Fitting an antibody to the small subunit of exodeoxyribonuclease 7

A helical surface crowded with charge poses an awkward chemical problem. Its glutamates, lysine and arginine are comfortable in water, and a binder that covers them must offer something in return, while also fitting the leucine and isoleucines among them. The target here, the small subunit of exodeoxyribonuclease 7 from a Candidatus Acetothermia bacterium, presents such a surface.

The target sequence is: MKIDEGLKQLEEITKRLEDENIPLEEAIELFEKGITIAAAIKESLDQAKLKVKQVLEKADGTFELSDFDLSQ

The binder, an antibody's paired heavy-chain and light-chain variable domains, starts as: VH: EVKLVESGGGLVKPGGSLKLSCAASGFSLKFFDLSWVRQTADKRLEWVASIYFSEEISYSGSVKGRFTISRDIARNILYLQMSSLRSEDTAMYYCARERLLLGRFAYWGQGTLVTVSA VL: DVVVTQTPLSLPVSLGDQASISCRSSQSLLSYLGINALEWYLQKPGQSPKLLIYKASNRASGVPDRFSGSGSGTDFTLKISRVEAEDLGVYYCFQHLQLPLTFGGGTKLEIK

Predicted structure:
Amino acid sequence: MKIDEGLKQLEEITKRLEDENIPLEEAIELFEKGITIAAAIKESLDQAKLKVKQVLEKADGTFELSDFDLSQ
Amino acid sequence: EVKLVESGGGLVKPGGSLKLSCAASGFSLKFFDLSWVRQTADKRLEWVASIYFSEEISYSGSVKGRFTISRDIARNILYLQMSSLRSEDTAMYYCARERLLLGRFAYWGQGTLVTVSA
Amino acid sequence: DVVVTQTPLSLPVSLGDQASISCRSSQSLLSYLGINALEWYLQKPGQSPKLLIYKASNRASGVPDRFSGSGSGTDFTLKISRVEAEDLGVYYCFQHLQLPLTFGGGTKLEIK
């Protein structure tokens, strides 16, 4: 999941949940969607943190080049 | 209570156009994945198109390029614009709503009949 | 395209009997998260389809416990432990792992 899209979806869900007139069944379903989206964002952040740790470990006394191809 | 009510079906000639509506109540359609599913006379079910909470859209290969799914959030209506209709498009058209992780088509309307005949 | 094939096409039963319907997928429906993207629907005469089972084995809200789904990957089964008159109609399996989303051809459950 793209993190910026997930954050936008969470913001929209939160605004809808703040509507005093929201049907209870809809509110429960949106809360479940929000939890699912938040979990996906957390997983994406955890993967990004792991990649940063890997780069820092390689930079502490060595530097490993990976294939980097921006052939546009 | 979640309700979906389709309308706009009818008799149309091959090559013609028709716009189906699905009026939603009991929820805001903006926040849910919505689909059109059709049933031919032989009782086969065929997924037609979906529009997602993400605003992405997907179509079955049999209708891509001819049908357009869309929605009016303010009026809470899902649409299916059908063009270049063929006899094989003759079917009962249902709209359906997901229940996240608990089913792709958890809620169905009553359907609206489209007949494509010369 | 993922093809899901149901057997039998017609299943005559007596009331109170057990019924069993098979659904086979041309590709595994097991996601990398260990979830089977397979659902079962029932369409009673004159009605719209209704969700019975999601994730291969989970009953939808309001579905009696005489309905059970089982299987994983490519082979799935819907069982009805004691058929009642209200269970008559056409049963469909449905996969949503890959686009296009596809239904099985249906199994008509009818009284002998």
């Amino acid at each position: 999941m793209k993190i910026d899209e997930g954050l936008k979806q969470l913001e929209e869900i939160t605004k809808r949940l703040e509507d005093e007139n929201i049907p209870l069944e809809e509110a429960i379903e949106l809360f479940e969607k929000g939890i699912t989206i938040a979990a996906a964002i957390k997983e994406s952040l955890d993967q990004a943190k792991l990649k940063v740790k890997q780069v820092l470990e390689k930079a502490d006394g060595t530097f490993e080049l990976s294939d980097f191809d921006l052939s546009q | 209570e979640v309700k979906l009510v389709e309308s706009g079906g009818g008799l149309v000639k091959p090559g013609g156009s028709l716009k189906l509506s699905c009026a939603a109540s009991g929820f805001s359609l903006k926040f849910f994945d919505l689909s059109w599913v059709r049933q031919t006379a032989d009782k086969r079910l065929e997924w037609v198109a979906s529009i997602y909470f993400s605003e992405e859209i997907s179509y079955s290969g049999s209708v891509k390029g001819r049908f357009t799914i869309s929605r009016d959030i303010a009026r809470n209506i899902l649409y299916l614009q059908m063009s270049s209709l063929r006899s094989e498009d003759t079917a009962m058209y249902y709209c359906a709503r997901e229940r996240l992780l608990l089913g792709r088509f958890a809620y169905w309307g009553q359907g609206t009949l489209v007949t494509v005949s010369a | 395209d993922v093809v899901v094939t149901q057997t039998p096409l017609s299943l005559p039963v007596s009331l109170g009997d057990q019924a069993s319907i098979s659904c086979r997928s041309s590709q595994s429906l097991l996601s990398y998260l260990g979830i089977n993207a397979l659902e079962w629907y029932l369409q009673k005469p004159g009605q719209s389809p209704k969700l019975l089972i999601y994730k291969a084995s989970n009953r939808a809200s309001g579905v009696p416990d005489r309905f059970s789904g089982s299987g994983s990957g490519t082979d799935f089964t819907l069982k009805i432990s004691r058929v009642e008159a209200e269970d008559l109609g056409v049963y469909y399996c449905f996969q949503h792992l890959q686009l296009p989303l596809t239904f099985g051809g249906g199994t008509k459950l009818e009284i002998k």

Nothing is measured in a lab: every structure and every outcome is a computer prediction. Residues are numbered sequentially along each chain, without an antibody numbering scheme. Each design is made from, and compared with, the best design so far. At first that is the starting antibody, which cannot be placed reliably on the target.

Q: Would asparagine in place of both heavy-chain Phe32 and Phe53 change the predicted binding?

A: Yes, it is predicted to weaken, and the start is kept. These replacements put small polar amides where CDR-H1 and CDR-H2, two of the binding loops, had aromatic rings. Neither version has a trustworthy pose, so contacts cannot explain the loss.

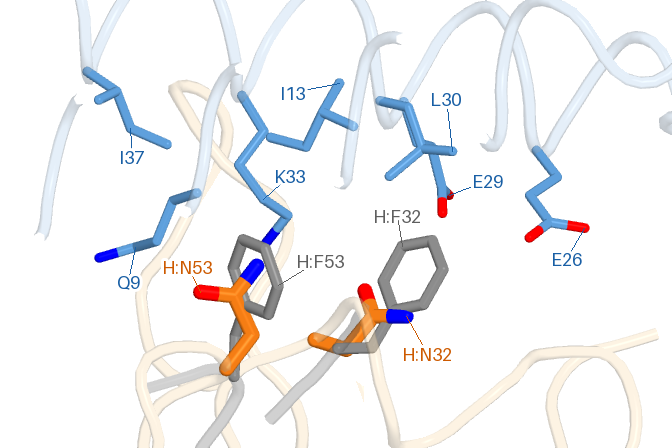
Asparagine in place of heavy-chain Phe32 and Phe53 near target Ile13, Leu30 and Lys33, with old side chains gray, new ones orange and target residues blue. Here and below, any dashes link polar atoms that lie close in one sampled model; the description keeps to bonds found in a majority of the models.

Q: Would you expect tryptophan in place of heavy-chain Phe31, with glycine in place of heavy-chain Arg99, to loosen the hold?

A: Yes, the modelled hold loosens, and both are dropped. CDR-H1 gains a larger ring while CDR-H3 loses a positive charge and becomes more flexible. With the pose still uncertain, neither change can be singled out.

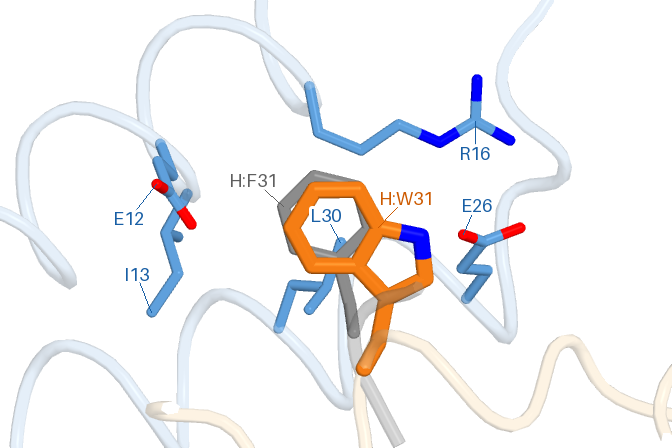
Tryptophan in place of heavy-chain Phe31, with target Glu12, Ile13, Arg16 and Leu30.

Q: Is lysine in place of light-chain Leu33 worth pursuing for binding?

A: Yes, predicted binding is far better, and this becomes the best design so far. The antibody now settles into a credible pose, in which the new CDR-L1 lysine just brushes target Glu43. Their charges are complementary, but so faint a contact does not explain so large a gain.

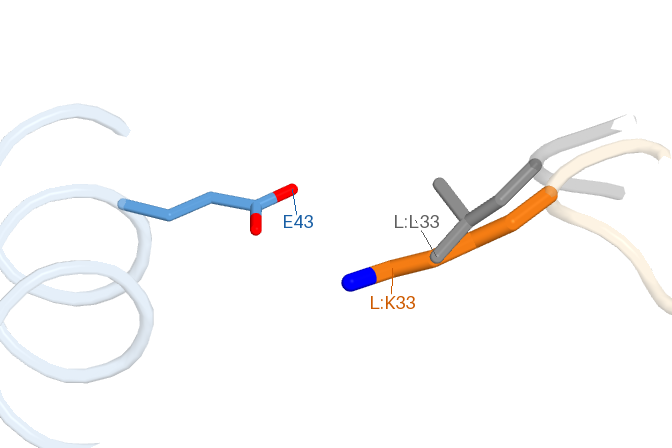
Lysine in place of light-chain Leu33, with target Glu43.

Q: Would arginine in place of heavy-chain Phe31 make the antibody bind any differently?

A: Yes, far more weakly in the prediction, so phenylalanine stays. Its ring lies against target Glu12, Ile13, Arg16 and Leu30, and with arginine the pose becomes unreliable again. The ring probably suits this patch because it covers nonpolar side chains and the carbon stems of charged ones. Arginine would bring a positive charge there, close to the target's own Arg16.

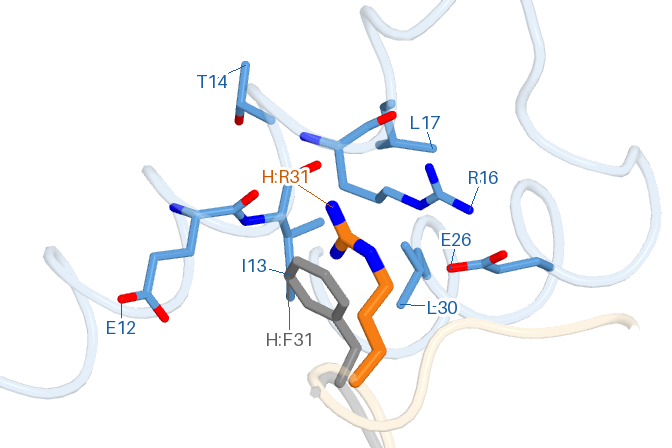
Arginine in place of heavy-chain Phe31, laid onto the earlier design's pose beside target Glu12, Ile13, Arg16 and Leu30.

Q: Would you expect threonine in place of heavy-chain Leu100, with serine in place of light-chain Tyr32, to loosen the hold?

A: No, the computed hold tightens, and both are carried forward. In CDR-H3, leucine only rests against target Lys33. Threonine fits against target Glu29, Glu32 and Lys33, and hydrogen-bonds to Glu29 through side chain and backbone. A small hydroxyl-bearing residue plausibly suits these charged neighbours. Light-chain position 32 makes no lasting target contact either way, though an indirect contribution remains possible.

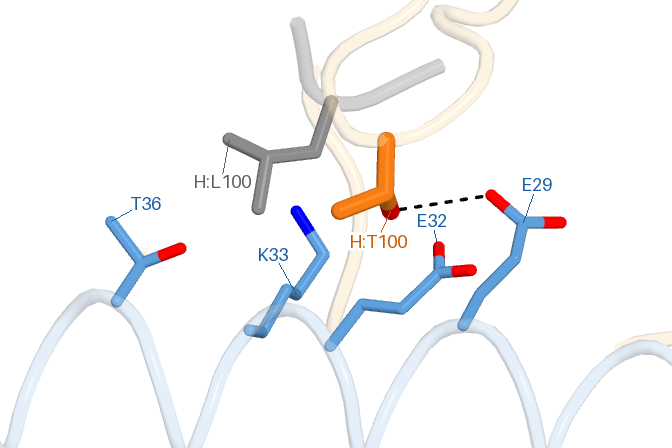
Threonine in place of heavy-chain Leu100, with target Glu29, Glu32, Lys33 and Thr36.

Q: Is arginine in place of heavy-chain Ser28, with leucine in place of heavy-chain Phe31, worth pursuing?

A: No, it is predicted to bind worse, and the pair is set aside. Arginine preserves serine's backbone hydrogen bond to target Glu26 but approaches the like charge of target Arg16. Leucine loses the phenylalanine's contact with target Ile13 and its backbone hydrogen bond to target Lys33. Heavy-chain Arg99 and Thr100 also lose their polar bonds to target Glu29. Repulsion, a poorer fit or both could be responsible.

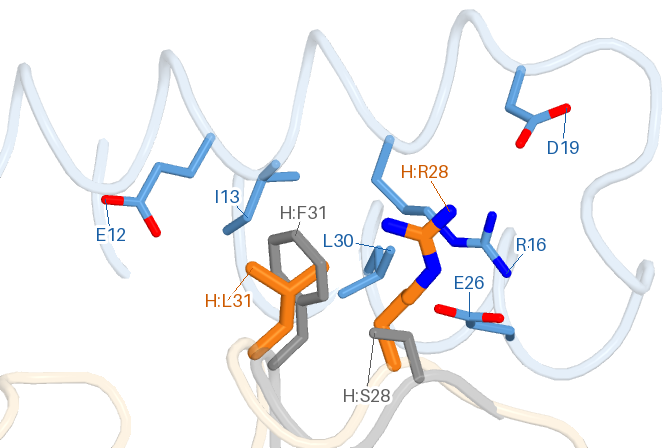
Arginine in place of heavy-chain Ser28 and leucine in place of Phe31, with target Ile13, Arg16, Glu26 and Leu30.

Q: Would methionine in place of heavy-chain Phe32 alter the binding?

A: Yes, the model has it binding more weakly, so it is not kept. The ring spans target Glu26, Glu29, Leu30 and Lys33, whereas methionine retains only Glu29. Heavy-chain Thr100 loses its hydrogen bonds to Glu29 as well. New contacts with target Thr36 and Ile37 appear elsewhere, but apparently do not compensate.

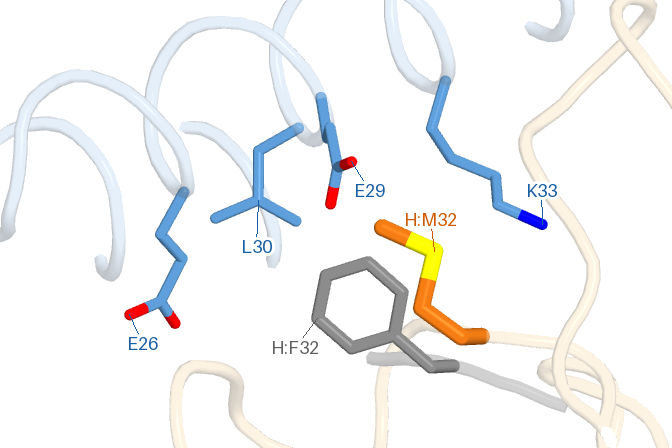
Methionine in place of heavy-chain Phe32, with target Glu26, Glu29, Leu30 and Lys33.

Q: Would you expect isoleucine in place of heavy-chain Arg99 to loosen the hold?

A: Yes, the predicted hold is much looser, and arginine stays. It forms salt bridges, close pairings of opposite charges, with target Glu29 and Glu32. Isoleucine merely grazes Glu29. Because this replacement comes alone, it is good evidence that the acidic pair favors a long, positive partner.

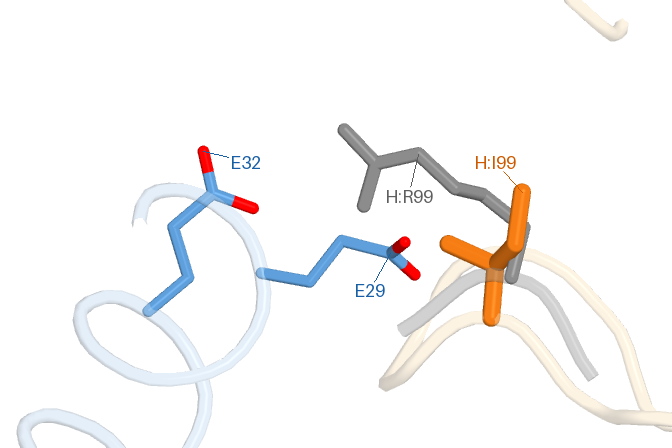
Isoleucine in place of heavy-chain Arg99, with target Glu29 and Glu32.

Q: Is isoleucine in place of heavy-chain Thr100, with methionine in place of heavy-chain Tyr107, worth pursuing?

A: No, computed binding is far worse, and neither is kept. Isoleucine is branched like threonine but has no hydroxyl. It still meets target Glu29 and Lys33, but without the hydrogen bonds. At the end of CDR-H3, methionine trades tyrosine's faint contact with target Glu29 for an equally faint one with Glu25. The missing hydrogen bonds are a likely cause, although the pairing prevents a firm assignment.

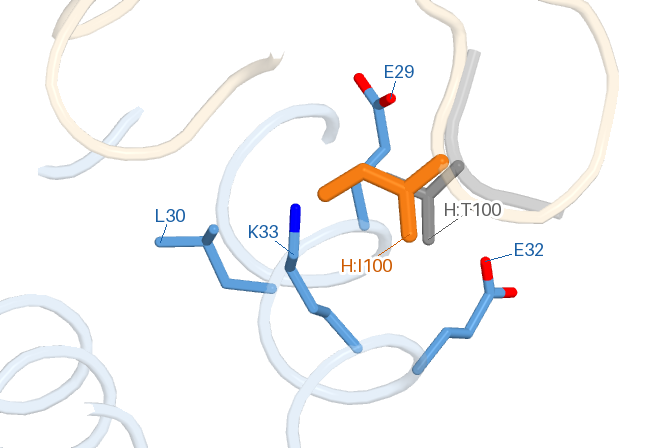
Isoleucine in place of heavy-chain Thr100, with target Glu29, Glu32 and Lys33.

Q: Would phenylalanine in place of heavy-chain Glu98, with tyrosine in place of heavy-chain Leu101, change the binding?

A: Yes, it is predicted to be far weaker, and both are discarded. Beforehand, Glu98 forms a salt bridge with target Lys33, and Leu101 only skims target Thr36. Afterwards there is no dependable pose. Losing the charge pair, crowding CDR-H3 with rings, or both may account for it.

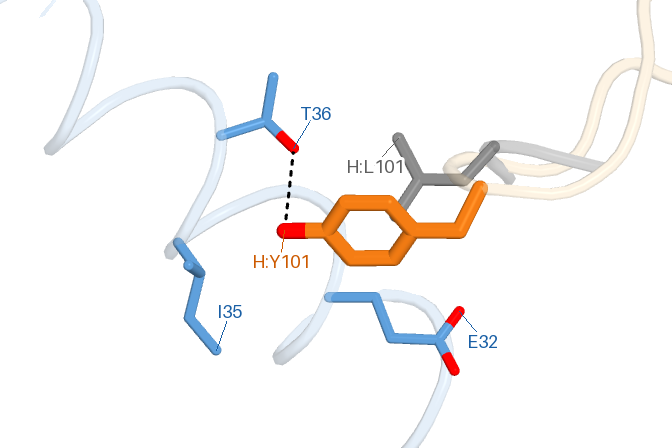
Tyrosine in place of heavy-chain Leu101, with target Glu32, Ile35 and Thr36.

Q: Would you expect proline in place of heavy-chain Leu101, with lysine in place of heavy-chain Tyr107, to loosen the hold?

A: No, the modelled hold tightens, making this the best design so far. Where tyrosine hardly reaches target Glu29, lysine forms a salt bridge with target Glu25. Proline lightly touches target Glu32 and Thr36 and may stiffen the loop. Elsewhere, heavy-chain Val2 meets target Glu25 and heavy-chain Phe53 gains target Glu12 and Lys33, while heavy-chain Arg99 gives up its bridge to Glu29. The gain belongs to the pair of replacements.

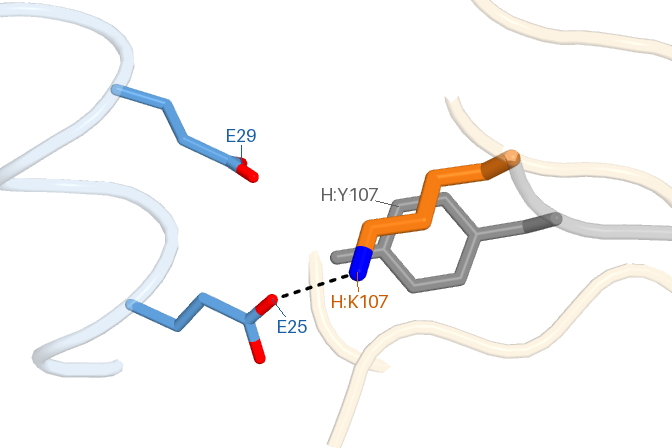
Lysine in place of heavy-chain Tyr107, with target Glu25 and Glu29.

Q: Is methionine in place of light-chain Lys33 worth pursuing?

A: Not for binding, which is predicted to be about the same, so lysine stays. By now the lysine forms a salt bridge with target Glu43, while methionine makes only glancing contact. The charge therefore seems dispensable. Both side chains are long and unbranched, unlike the original leucine, so shape may matter more.

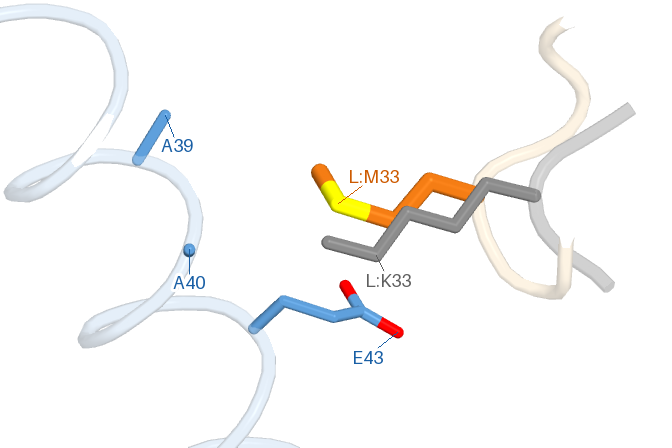
Methionine in place of light-chain Lys33, with target Ala39, Ala40 and Glu43.

Q: Would glutamine in place of heavy-chain Ser28, with histidine in place of heavy-chain Pro101, affect the binding?

A: Yes, predicted binding is far weaker, and the pair is dropped. Glutamine loses the backbone hydrogen bond to target Glu26, and histidine sits more firmly against target Thr36 than proline does. Heavy-chain Phe27 and Phe32 lose target Glu26, and heavy-chain Val2 loses target Glu25, suggesting that this edge of the interface lifts away.

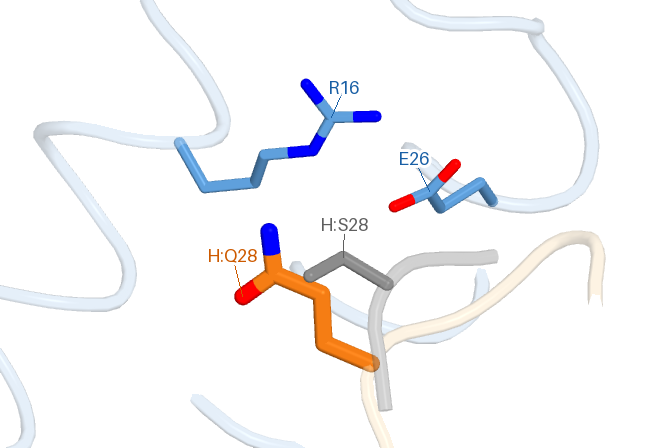
Glutamine in place of heavy-chain Ser28, with target Arg16 and Glu26.

Q: Would you expect arginine in place of heavy-chain Phe32 to loosen the hold?

A: No, the computed hold is essentially unchanged, and phenylalanine is retained. Arginine gives up most of the ring's broad contact and nears the like charge of target Lys33. However, it hydrogen-bonds to the backbone of target Glu29, and heavy-chain Asp33 gains a salt bridge with that target lysine. These polar gains may offset the losses in a way that methionine's contacts do not.

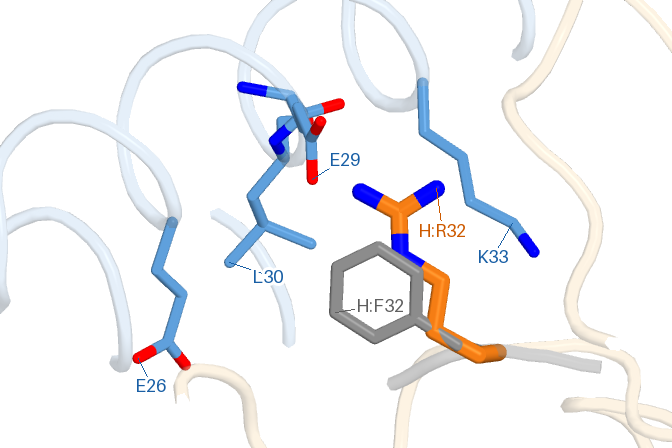
Arginine in place of heavy-chain Phe32, with target Glu26, Glu29, Leu30 and Lys33.

Q: Is glutamine in place of heavy-chain Ser28, with lysine in place of heavy-chain Arg97, worth pursuing?

A: Not for binding, as the prediction hardly moves, and neither is adopted. Lysine preserves arginine's salt bridge with target Glu29. Glutamine this time keeps the backbone hydrogen bond to target Glu26 and leans on target Arg16. Its tolerance here points toward histidine at position 101 as the earlier problem. Heavy-chain Lys107 loses its bridge to target Glu25 at no evident net cost, so that bond may not be essential.

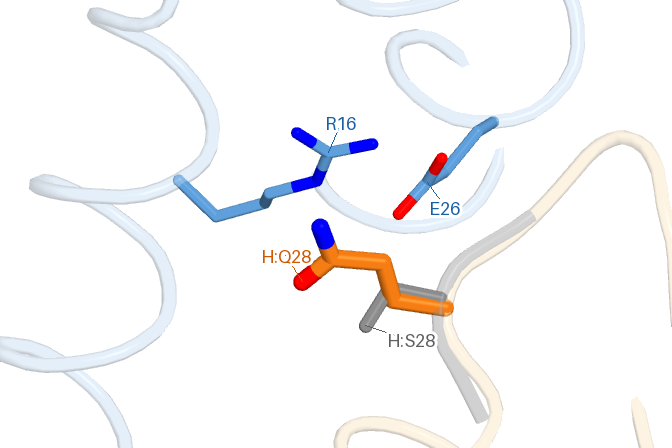
Glutamine in place of heavy-chain Ser28, with target Arg16 and Glu26.

The best design overall carries heavy-chain Thr100, Pro101 and Lys107 with light-chain Ser32 and Lys33. It has a confidently modelled interface and is predicted to bind far better than the start.

Its sequence is: VH: EVKLVESGGGLVKPGGSLKLSCAASGFSLKFFDLSWVRQTADKRLEWVASIYFSEEISYSGSVKGRFTISRDIARNILYLQMSSLRSEDTAMYYCARERTPLGRFAKWGQGTLVTVSA VL: DVVVTQTPLSLPVSLGDQASISCRSSQSLLSSKGINALEWYLQKPGQSPKLLIYKASNRASGVPDRFSGSGSGTDFTLKISRVEAEDLGVYYCFQHLQLPLTFGGGTKLEIK

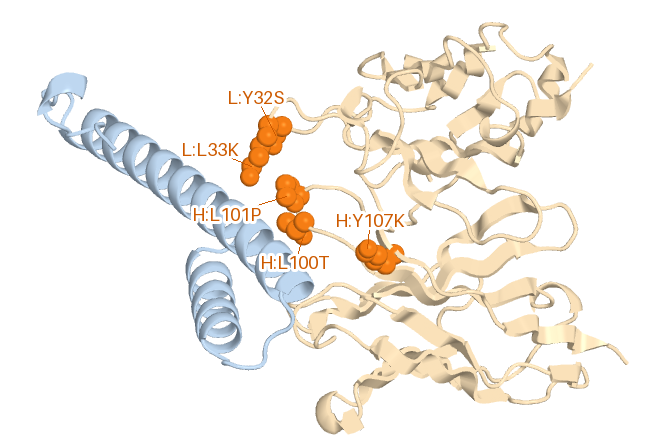
The final complex, with the target pale blue, the binder pale orange and side chains that differ from the start as orange spheres.

The predictions favor a binder that combines aromatic cover with well-placed charges. Heavy-chain Phe31 and Phe53 cover the patch formed by target Gln9, Glu12, Ile13, Arg16 and Leu30. Beside them, heavy-chain position 32 takes phenylalanine or arginine, and the backbone at position 28 bonds to target Glu26. In CDR-H3, the predictions favor arginine at 99 facing target Glu32, a positive residue at 97 for Glu29, and glutamate at 98 and small, polar threonine at 100 for target Lys33. Proline at 101 and lysine at 107 help as a pair. Light-chain position 33 does well with a long, unbranched side chain, charged or not.

On the heavy chain, the predictions argue most clearly against arginine at 31, methionine at 32 and isoleucine at 99. With less certainty, because these changes come in pairs, they also discourage arginine at 28, a purely nonpolar residue at 100 and bulky aromatic rings at 98 or 101.